The target is Excisionase, with this sequence: MADRHLTMAQVAEILGTTERFPRRLVAERRIVFVKVGRHVRIPESALNAFIDANTVRPISDRRGSLRRAA

The starting binder is an 89-residue minibinder: SELDELARKAGVSRDDFEMLLAIYRVLMLRGLSEEEAKREIRRLFRDIRNGNFDEFTRYVVSPEFKEVRKRDEGSKEDLEILREIVESL

Folding the sequences together gives this model.
Amino acid sequence: MADRHLTMAQVAEILGTTERFPRRLVAERRIVFVKVGRHVRIPESALNAFIDANTVRPISDRRGSLRRAA
Amino acid sequence: SELDELARKAGVSRDDFEMLLAIYRVLMLRGLSEEEAKREIRRLFRDIRNGNFDEFTRYVVSPEFKEVRKRDEGSKEDLEILREIVESL
């Protein structure tokens, strides 16, 4: 299955933001992107990985318990 | 407009200000008190002014953010809260 390469508008729609937000991610090198001519594209797999890395995740240890484990 | 004025006063972009409005609603939906939510939003304003978007980004990609952006637009009450925060920065 081919990995879709998303436009800034498509990324913004997925996140619920304006295009400024994904453009900042690219400018700060926080997300994997490719250039197609003058256009920046974000692979859909890269966006999904970014979302996963930046959301609160259920972990086997609760975050609060990790802080109080001492 | 008032949004532009408040964003300029806070030292953030108009777009970032609008996202902070949505984040305030996310915090309220998560059950924070108004005072707790205001404290967190104030921290986010300061982070953004210092070029630190780490926590801001975590809120933006959180499950509630997109839902809030779709349903809840332009609440006058939320705007008044952020106005108060901006004036106390």

All structures and binding changes here are computed predictions, not laboratory measurements.

Would D54Y, which replaces a binder helix 4 aspartate salt-bridged to the target's R30, be likely to compromise the binder's hold?

Yes, the predicted hold is far weaker, and the starting design remains the template, the design on which the next swap is made. The mutant cannot be placed reliably on the target. Trading a negative charge for a bulky neutral ring probably costs the pairing with R30.

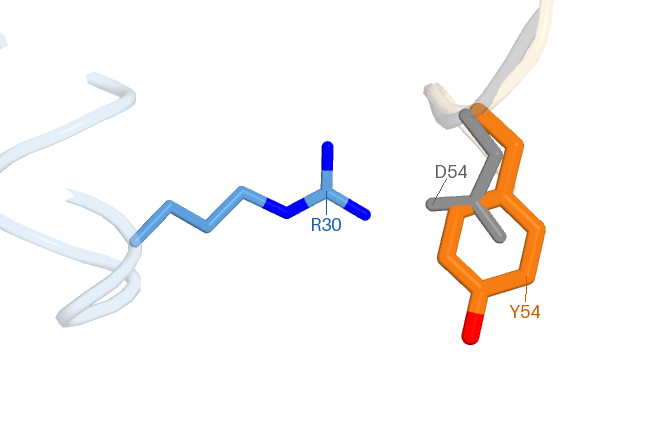
D54Y overlaid on the template's pose, with the old side chain gray, the new one orange and the target's R30 blue. Only one of the repeated predictions is pictured each time, with dashes for its possible hydrogen bonds; a bond that most other predictions lack is treated as absent in the text.

The binder's S13 sits in a loop and just grazes the target's R20. If only improvements are worth keeping, does S13D qualify?

It does not, as predicted binding goes down. No dependable pose emerges, so contacts cannot explain the loss. An acid beside an arginine looks attractive, but a nearby opposite charge is apparently not enough.

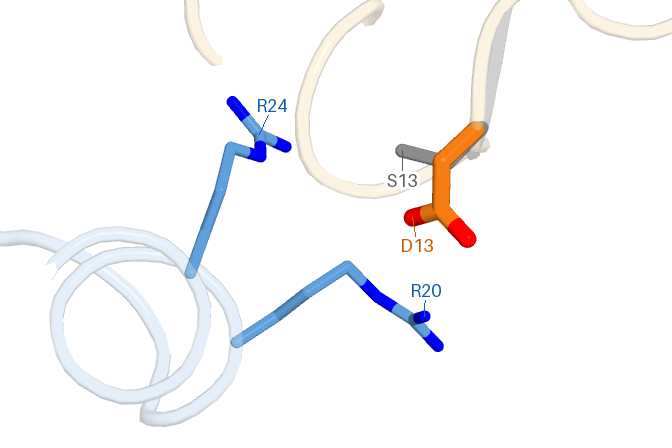
S13D overlaid on the template's pose, near the target's R20 and R24.

Should T57I, at a binder helix 4 position resting against the target's F21 and F50, count as a gain-of-binding mutant?

No, it is predicted to lose binding, and its position on the target is uncertain. Isoleucine usually suits aromatic neighbours, so perhaps the space is too tight for it or the threonine hydroxyl matters.

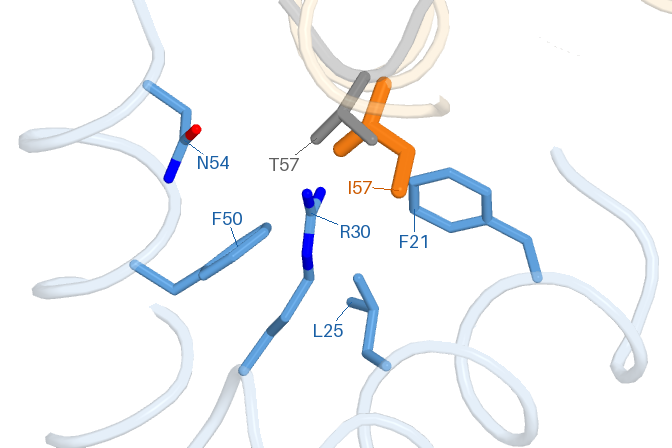
T57I overlaid on the template's pose, with target residues including F21, F50 and N54.

What is the effect of E55L, which changes a binder helix 4 glutamate that has no lasting contact with the target?

Positive, by prediction, and this mutant becomes the template. The leucine finds no steady partner either, and the binder's V61 loses touch with the target's T55, so contacts do not account for the gain. Leucine may stabilize the helix or ease repulsion among the binder's acidic residues.

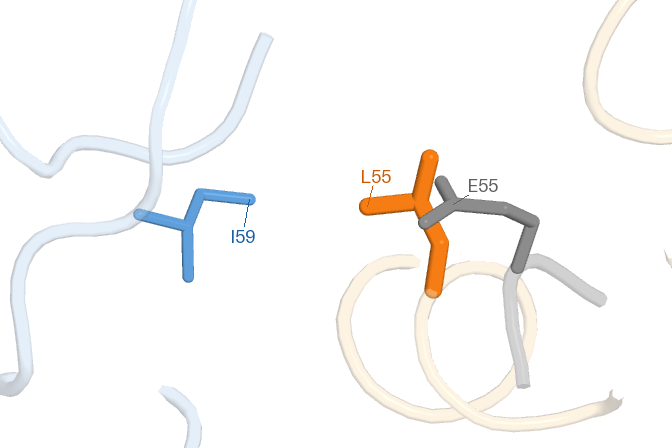
E55L with the target's I59.

The binder's M19, in helix 2, lies against the target's T17 and F21. Is M19L likely to loosen the hold?

Yes, the modelled hold loosens greatly. Leucine keeps T17 but misses F21, and the binder's K66 stops packing against the target's I14. A shorter, branched side chain probably lacks the reach and flexibility of methionine.

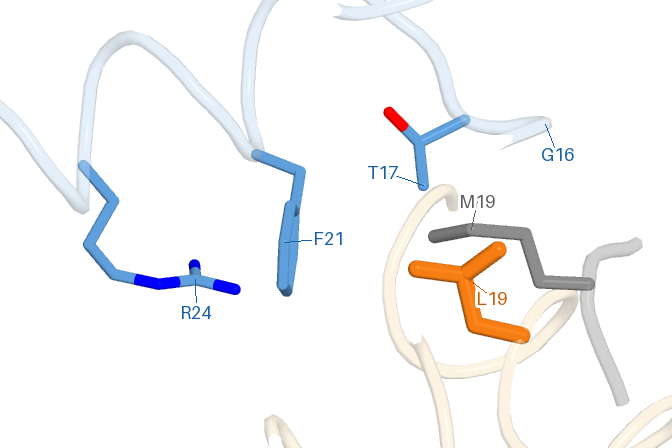
M19L among the target's G16, T17, F21 and R24.

Does F65P earn a place as an improvement, given that the binder's F65, in helix 5, only brushes the target's L15, G16 and T17?

No, predicted binding falls sharply, and the mutant has no convincing placement. Proline removes the aromatic ring and can disrupt a helix, and either change could be responsible.

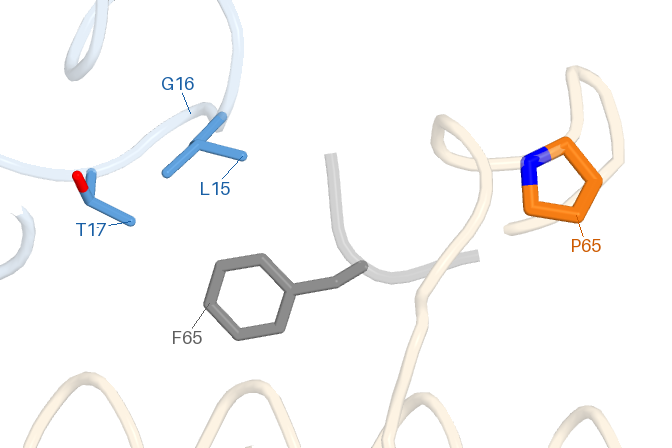
F65P overlaid on the template's pose, beside the target's L15, G16 and T17.

Is L27F, at a binder helix 2 position with no regular target contact, a swap that gains binding?

No, it is predicted to be about neutral, so the template keeps L27. The phenylalanine also stays out of steady contact, which probably explains why its extra bulk matters little.

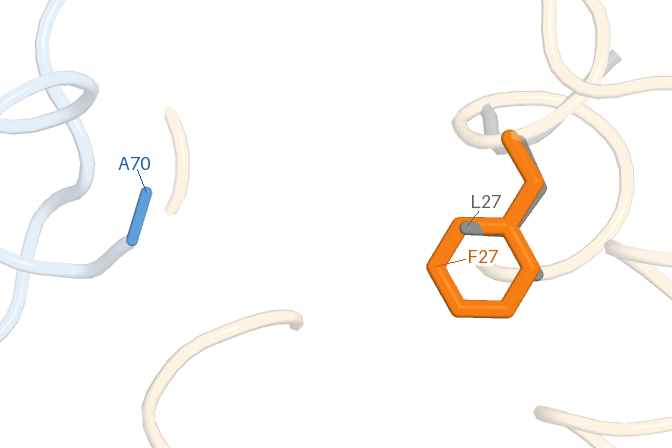
L27F with the target's A70.

How does F65L affect binding, with leucine replacing the binder ring that skims the target's L15, G16 and T17?

The predicted effect is strongly negative, with no trustworthy pose. Leucine is comfortable in helices, so backbone disruption cannot readily explain both swaps here. The ring itself seems to matter, perhaps by supporting the binder's own packing.

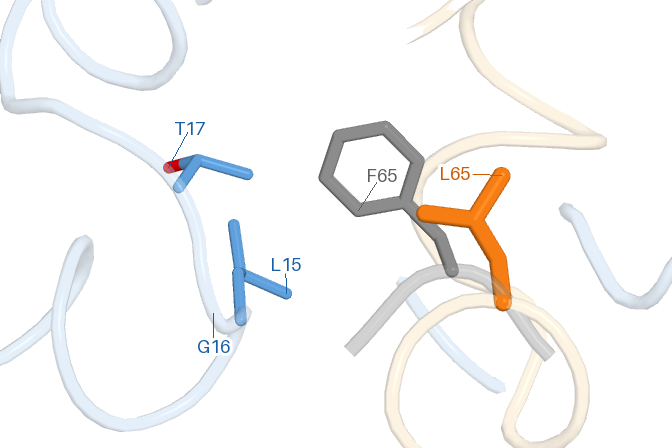
F65L beside the target's L15, G16 and T17.

Would Y59S weaken the hold, when the binder's Y59 in helix 4 has no consistent partner on the target?

Yes, it is expected to weaken it severely. The mutant settles into no clear pose, and there is no lost target contact at this position to blame. The tyrosine may brace the binder's fold.

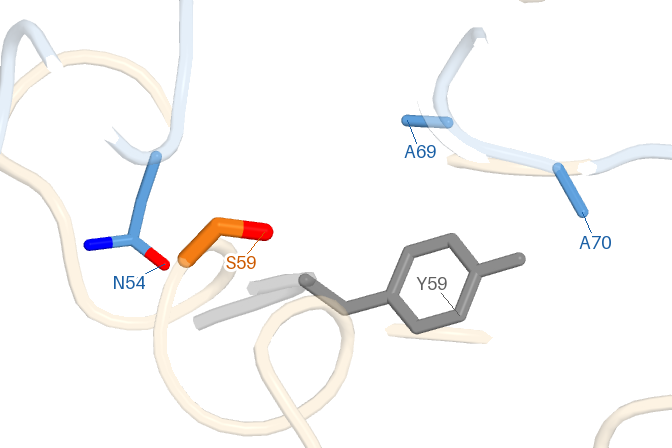
Y59S overlaid on the template's pose, with the target's N54, A69 and A70.

With room only for improvements, does D54S make the cut, putting serine in place of the binder aspartate paired with the target's R30?

It does not, because computed binding drops steeply and the placement is unreliable. A small neutral residue fares as poorly as the large tyrosine, suggesting that this template depends on the negative charge.

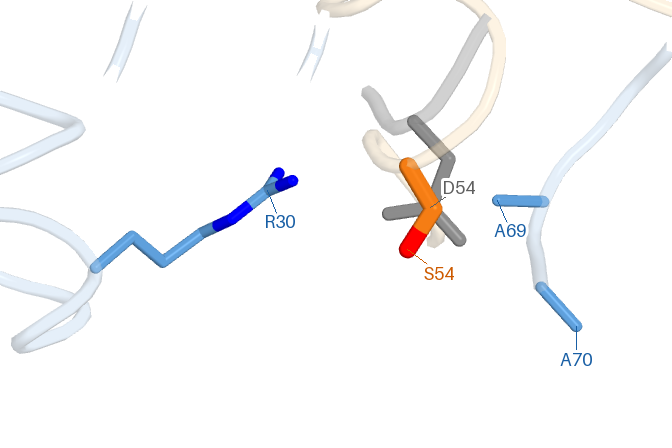
D54S with the target's R30, A69 and A70.

In the current template, the binder's S13 forms a hydrogen bond to the target's R20. Should S13M be considered a gain?

Yes, it gains predicted binding and joins E55L in the template. Methionine gives up the hydrogen bond and lies against R20 instead. Arginine has a hydrocarbon stem beneath its charged tip, and a long, flexible side chain may cover it well.

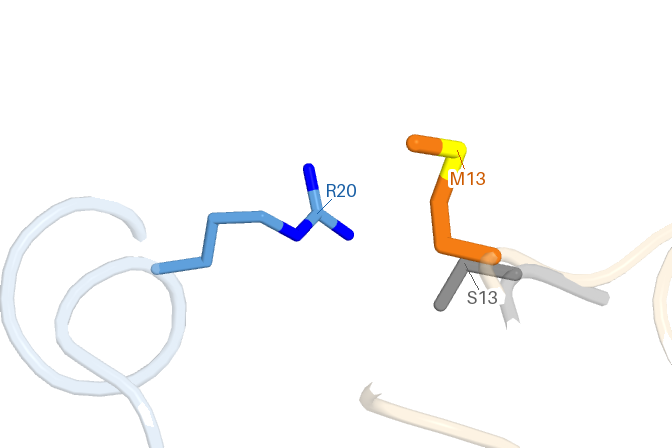
S13M next to the target's R20.

What does R58N do to binding, shortening a binder helix 4 arginine that lightly meets the target's N54?

The computed effect is very negative, and no pose can be trusted. So slight a contact hardly explains the loss. Asparagine has less reach, no charge and a weaker preference for helices, any of which could contribute.

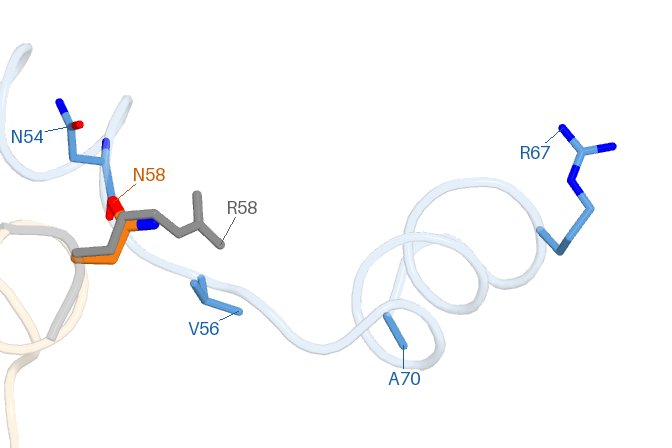
R58N with the target's N54, V56, R67 and A70.

The binder's F56, in helix 4, presses against the target's F21. Would F56R put the hold at risk?

Yes, the predicted hold is much poorer, with no well-defined placement. The swap puts a charge where aromatic rings met, probably spoiling a hydrophobic patch, and it may also repel the target's nearby arginines.

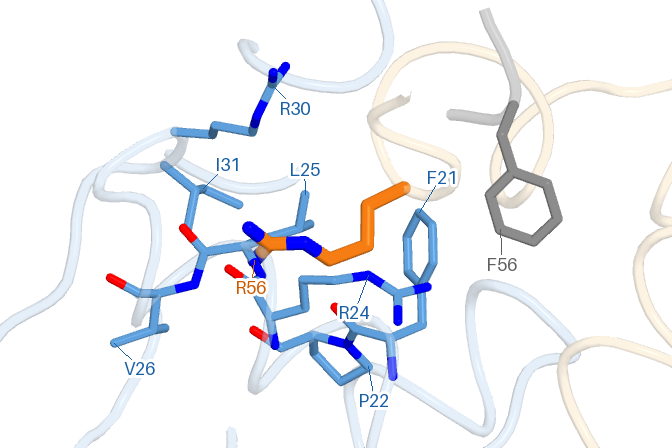
F56R overlaid on the template's pose, with target residues including F21, R24 and R30.

Is V61S worth keeping as an improvement, where the binder's helix 4 valine leans on the target's N54?

No, expected binding goes down a long way, and the pose becomes uncertain. Serine is smaller and more polar, so it probably fills this space less well.

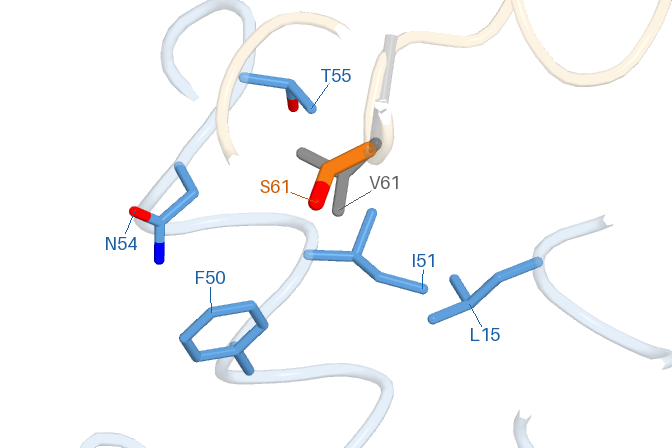
V61S overlaid on the template's pose, with target residues including F50, I51 and N54.

Does Y59G, which strips the side chain from a binder position lacking steady target contacts, count as a gain?

No, it loses a great deal of predicted binding. Glycine makes no lasting contact either, and the binder shifts on the target. Together with Y59S, this suggests that the tyrosine helps hold helix 4 in shape or in place.

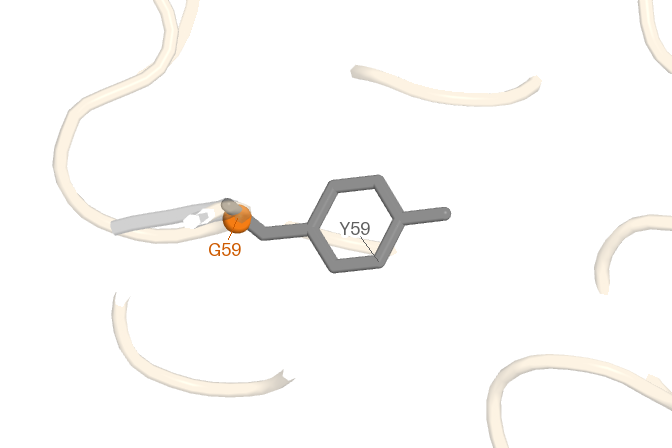
Y59G with the old binder laid onto the new pose and no target residue close enough to draw.

Which way does binding move with F53M, at a binder helix 4 ring that rests on the target's R24?

Sharply downward, in the prediction. Methionine touches the target's R24 and R30, while the binder's R58 gains contact with the target's N54 and the binder's V61 with the target's I51. These additions do not explain the loss, though a flat ring may suit the face of R24 better than a flexible chain does.

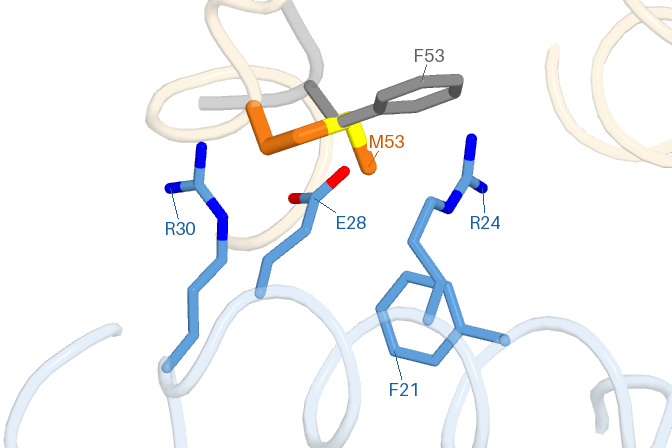
F53M among the target's F21, R24, E28 and R30.

Is V61A, which trims the binder valine beside the target's N54, likely to undermine the hold?

Yes, the modelled hold is far weaker, even though alanine touches the target's F50 as well as N54. Both serine and alanine fall short, so the bulk of valine seems to be what counts.

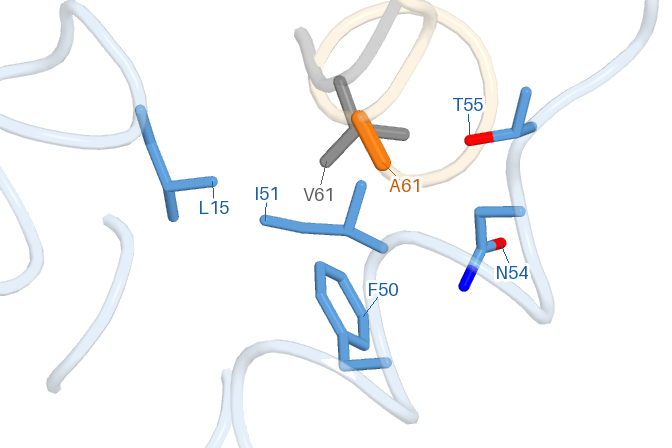
V61A among the target's L15, F50, I51, N54 and T55.

Does R58Y qualify as an improvement, with tyrosine replacing the binder arginine that grazes the target's N54?

It qualifies, as predicted binding rises, and the swap enters the template. The pose shifts, and the tyrosine lies along the target's T55, V56, R57 and P58. The binder's E40 forms a salt bridge with the target's R57, although the binder's R43 brings a like charge close to it. The binder's D54 now meets the target's P58, while the binder's D16 loses a salt bridge to the target's R20. The broad ring probably gives this target loop a surface to settle against.

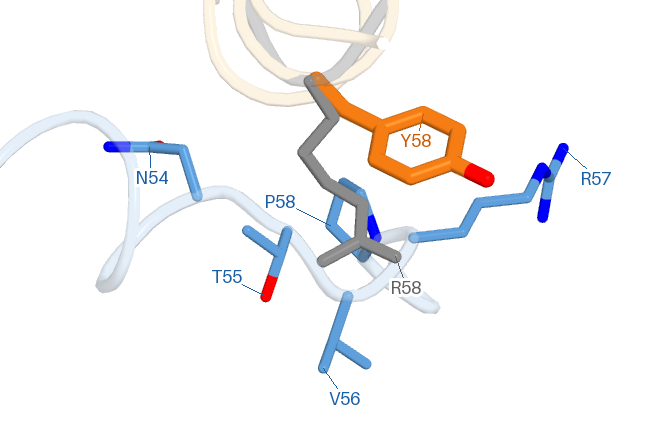
R58Y with the old binder laid onto the new pose, beside the target's N54 through P58.

What is the effect of M13Q, at the binder loop methionine lying against the target's R20?

Roughly neutral, by prediction, so the template keeps M13. Glutamine also rests on R20, and the binder's R69 gains packing against the target's G16. A long, uncharged side chain seems to matter more here than a strictly hydrophobic one.

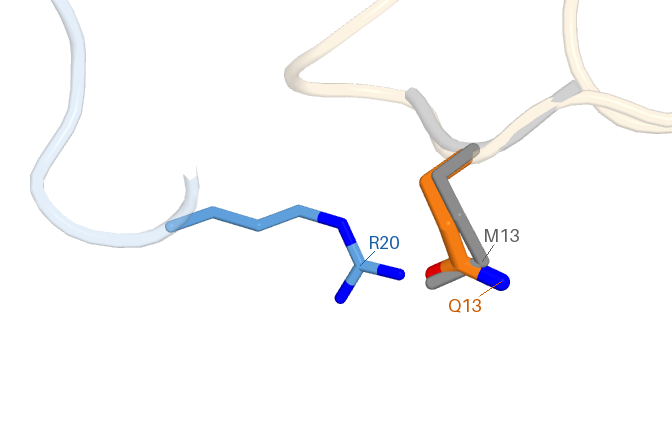
M13Q next to the target's R20.

Which design comes out best overall?

It carries E55L, S13M and R58Y, has a confidently modelled interface, and is predicted to bind far better than the start. Its sequence is: SELDELARKAGVMRDDFEMLLAIYRVLMLRGLSEEEAKREIRRLFRDIRNGNFDLFTYYVVSPEFKEVRKRDEGSKEDLEILREIVESL

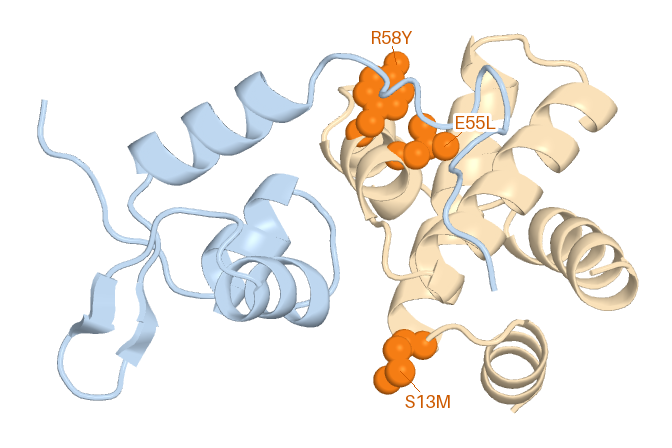
The final complex, with the target pale blue, the binder pale orange and the side chains that differ from the start as orange spheres.

What does this target want from a binder?

The predictions favor close packing by binder helix 4. The binder's F56, T57 and V60 gather around the target's F21, with T57 also reaching the target's F50 and N54. An aromatic ring at binder position 53 suits the target's R24, and valine at 61 suits the target's I51 and N54. The binder's Y58 extends this surface along the target loop from T55 to P58, which the binder's D54 and L55 also touch in the final pose.

Around that centre, the predictions favor a long, uncharged side chain at binder position 13 against the target's R20, and methionine at 19 against the target's T17. The binder's D16 and E40 pair with the target's R24 and R57, respectively. The binder's D15 forms a hydrogen bond to the target's T18, and its K66 and R69 to the target backbone at I14 and G16, though no swap tests these charged residues.

The predictions disfavor shrinking V61, enlarging T57 to isoleucine, putting arginine at 56, or using aspartate at 13, leucine at 19 or asparagine at 58. They also favor keeping the binder's D54 acidic, at least while it faces the target's R30, and retaining the rings of F53, Y59 and F65. The last two hardly meet the target, yet every replacement tried carries a large predicted cost.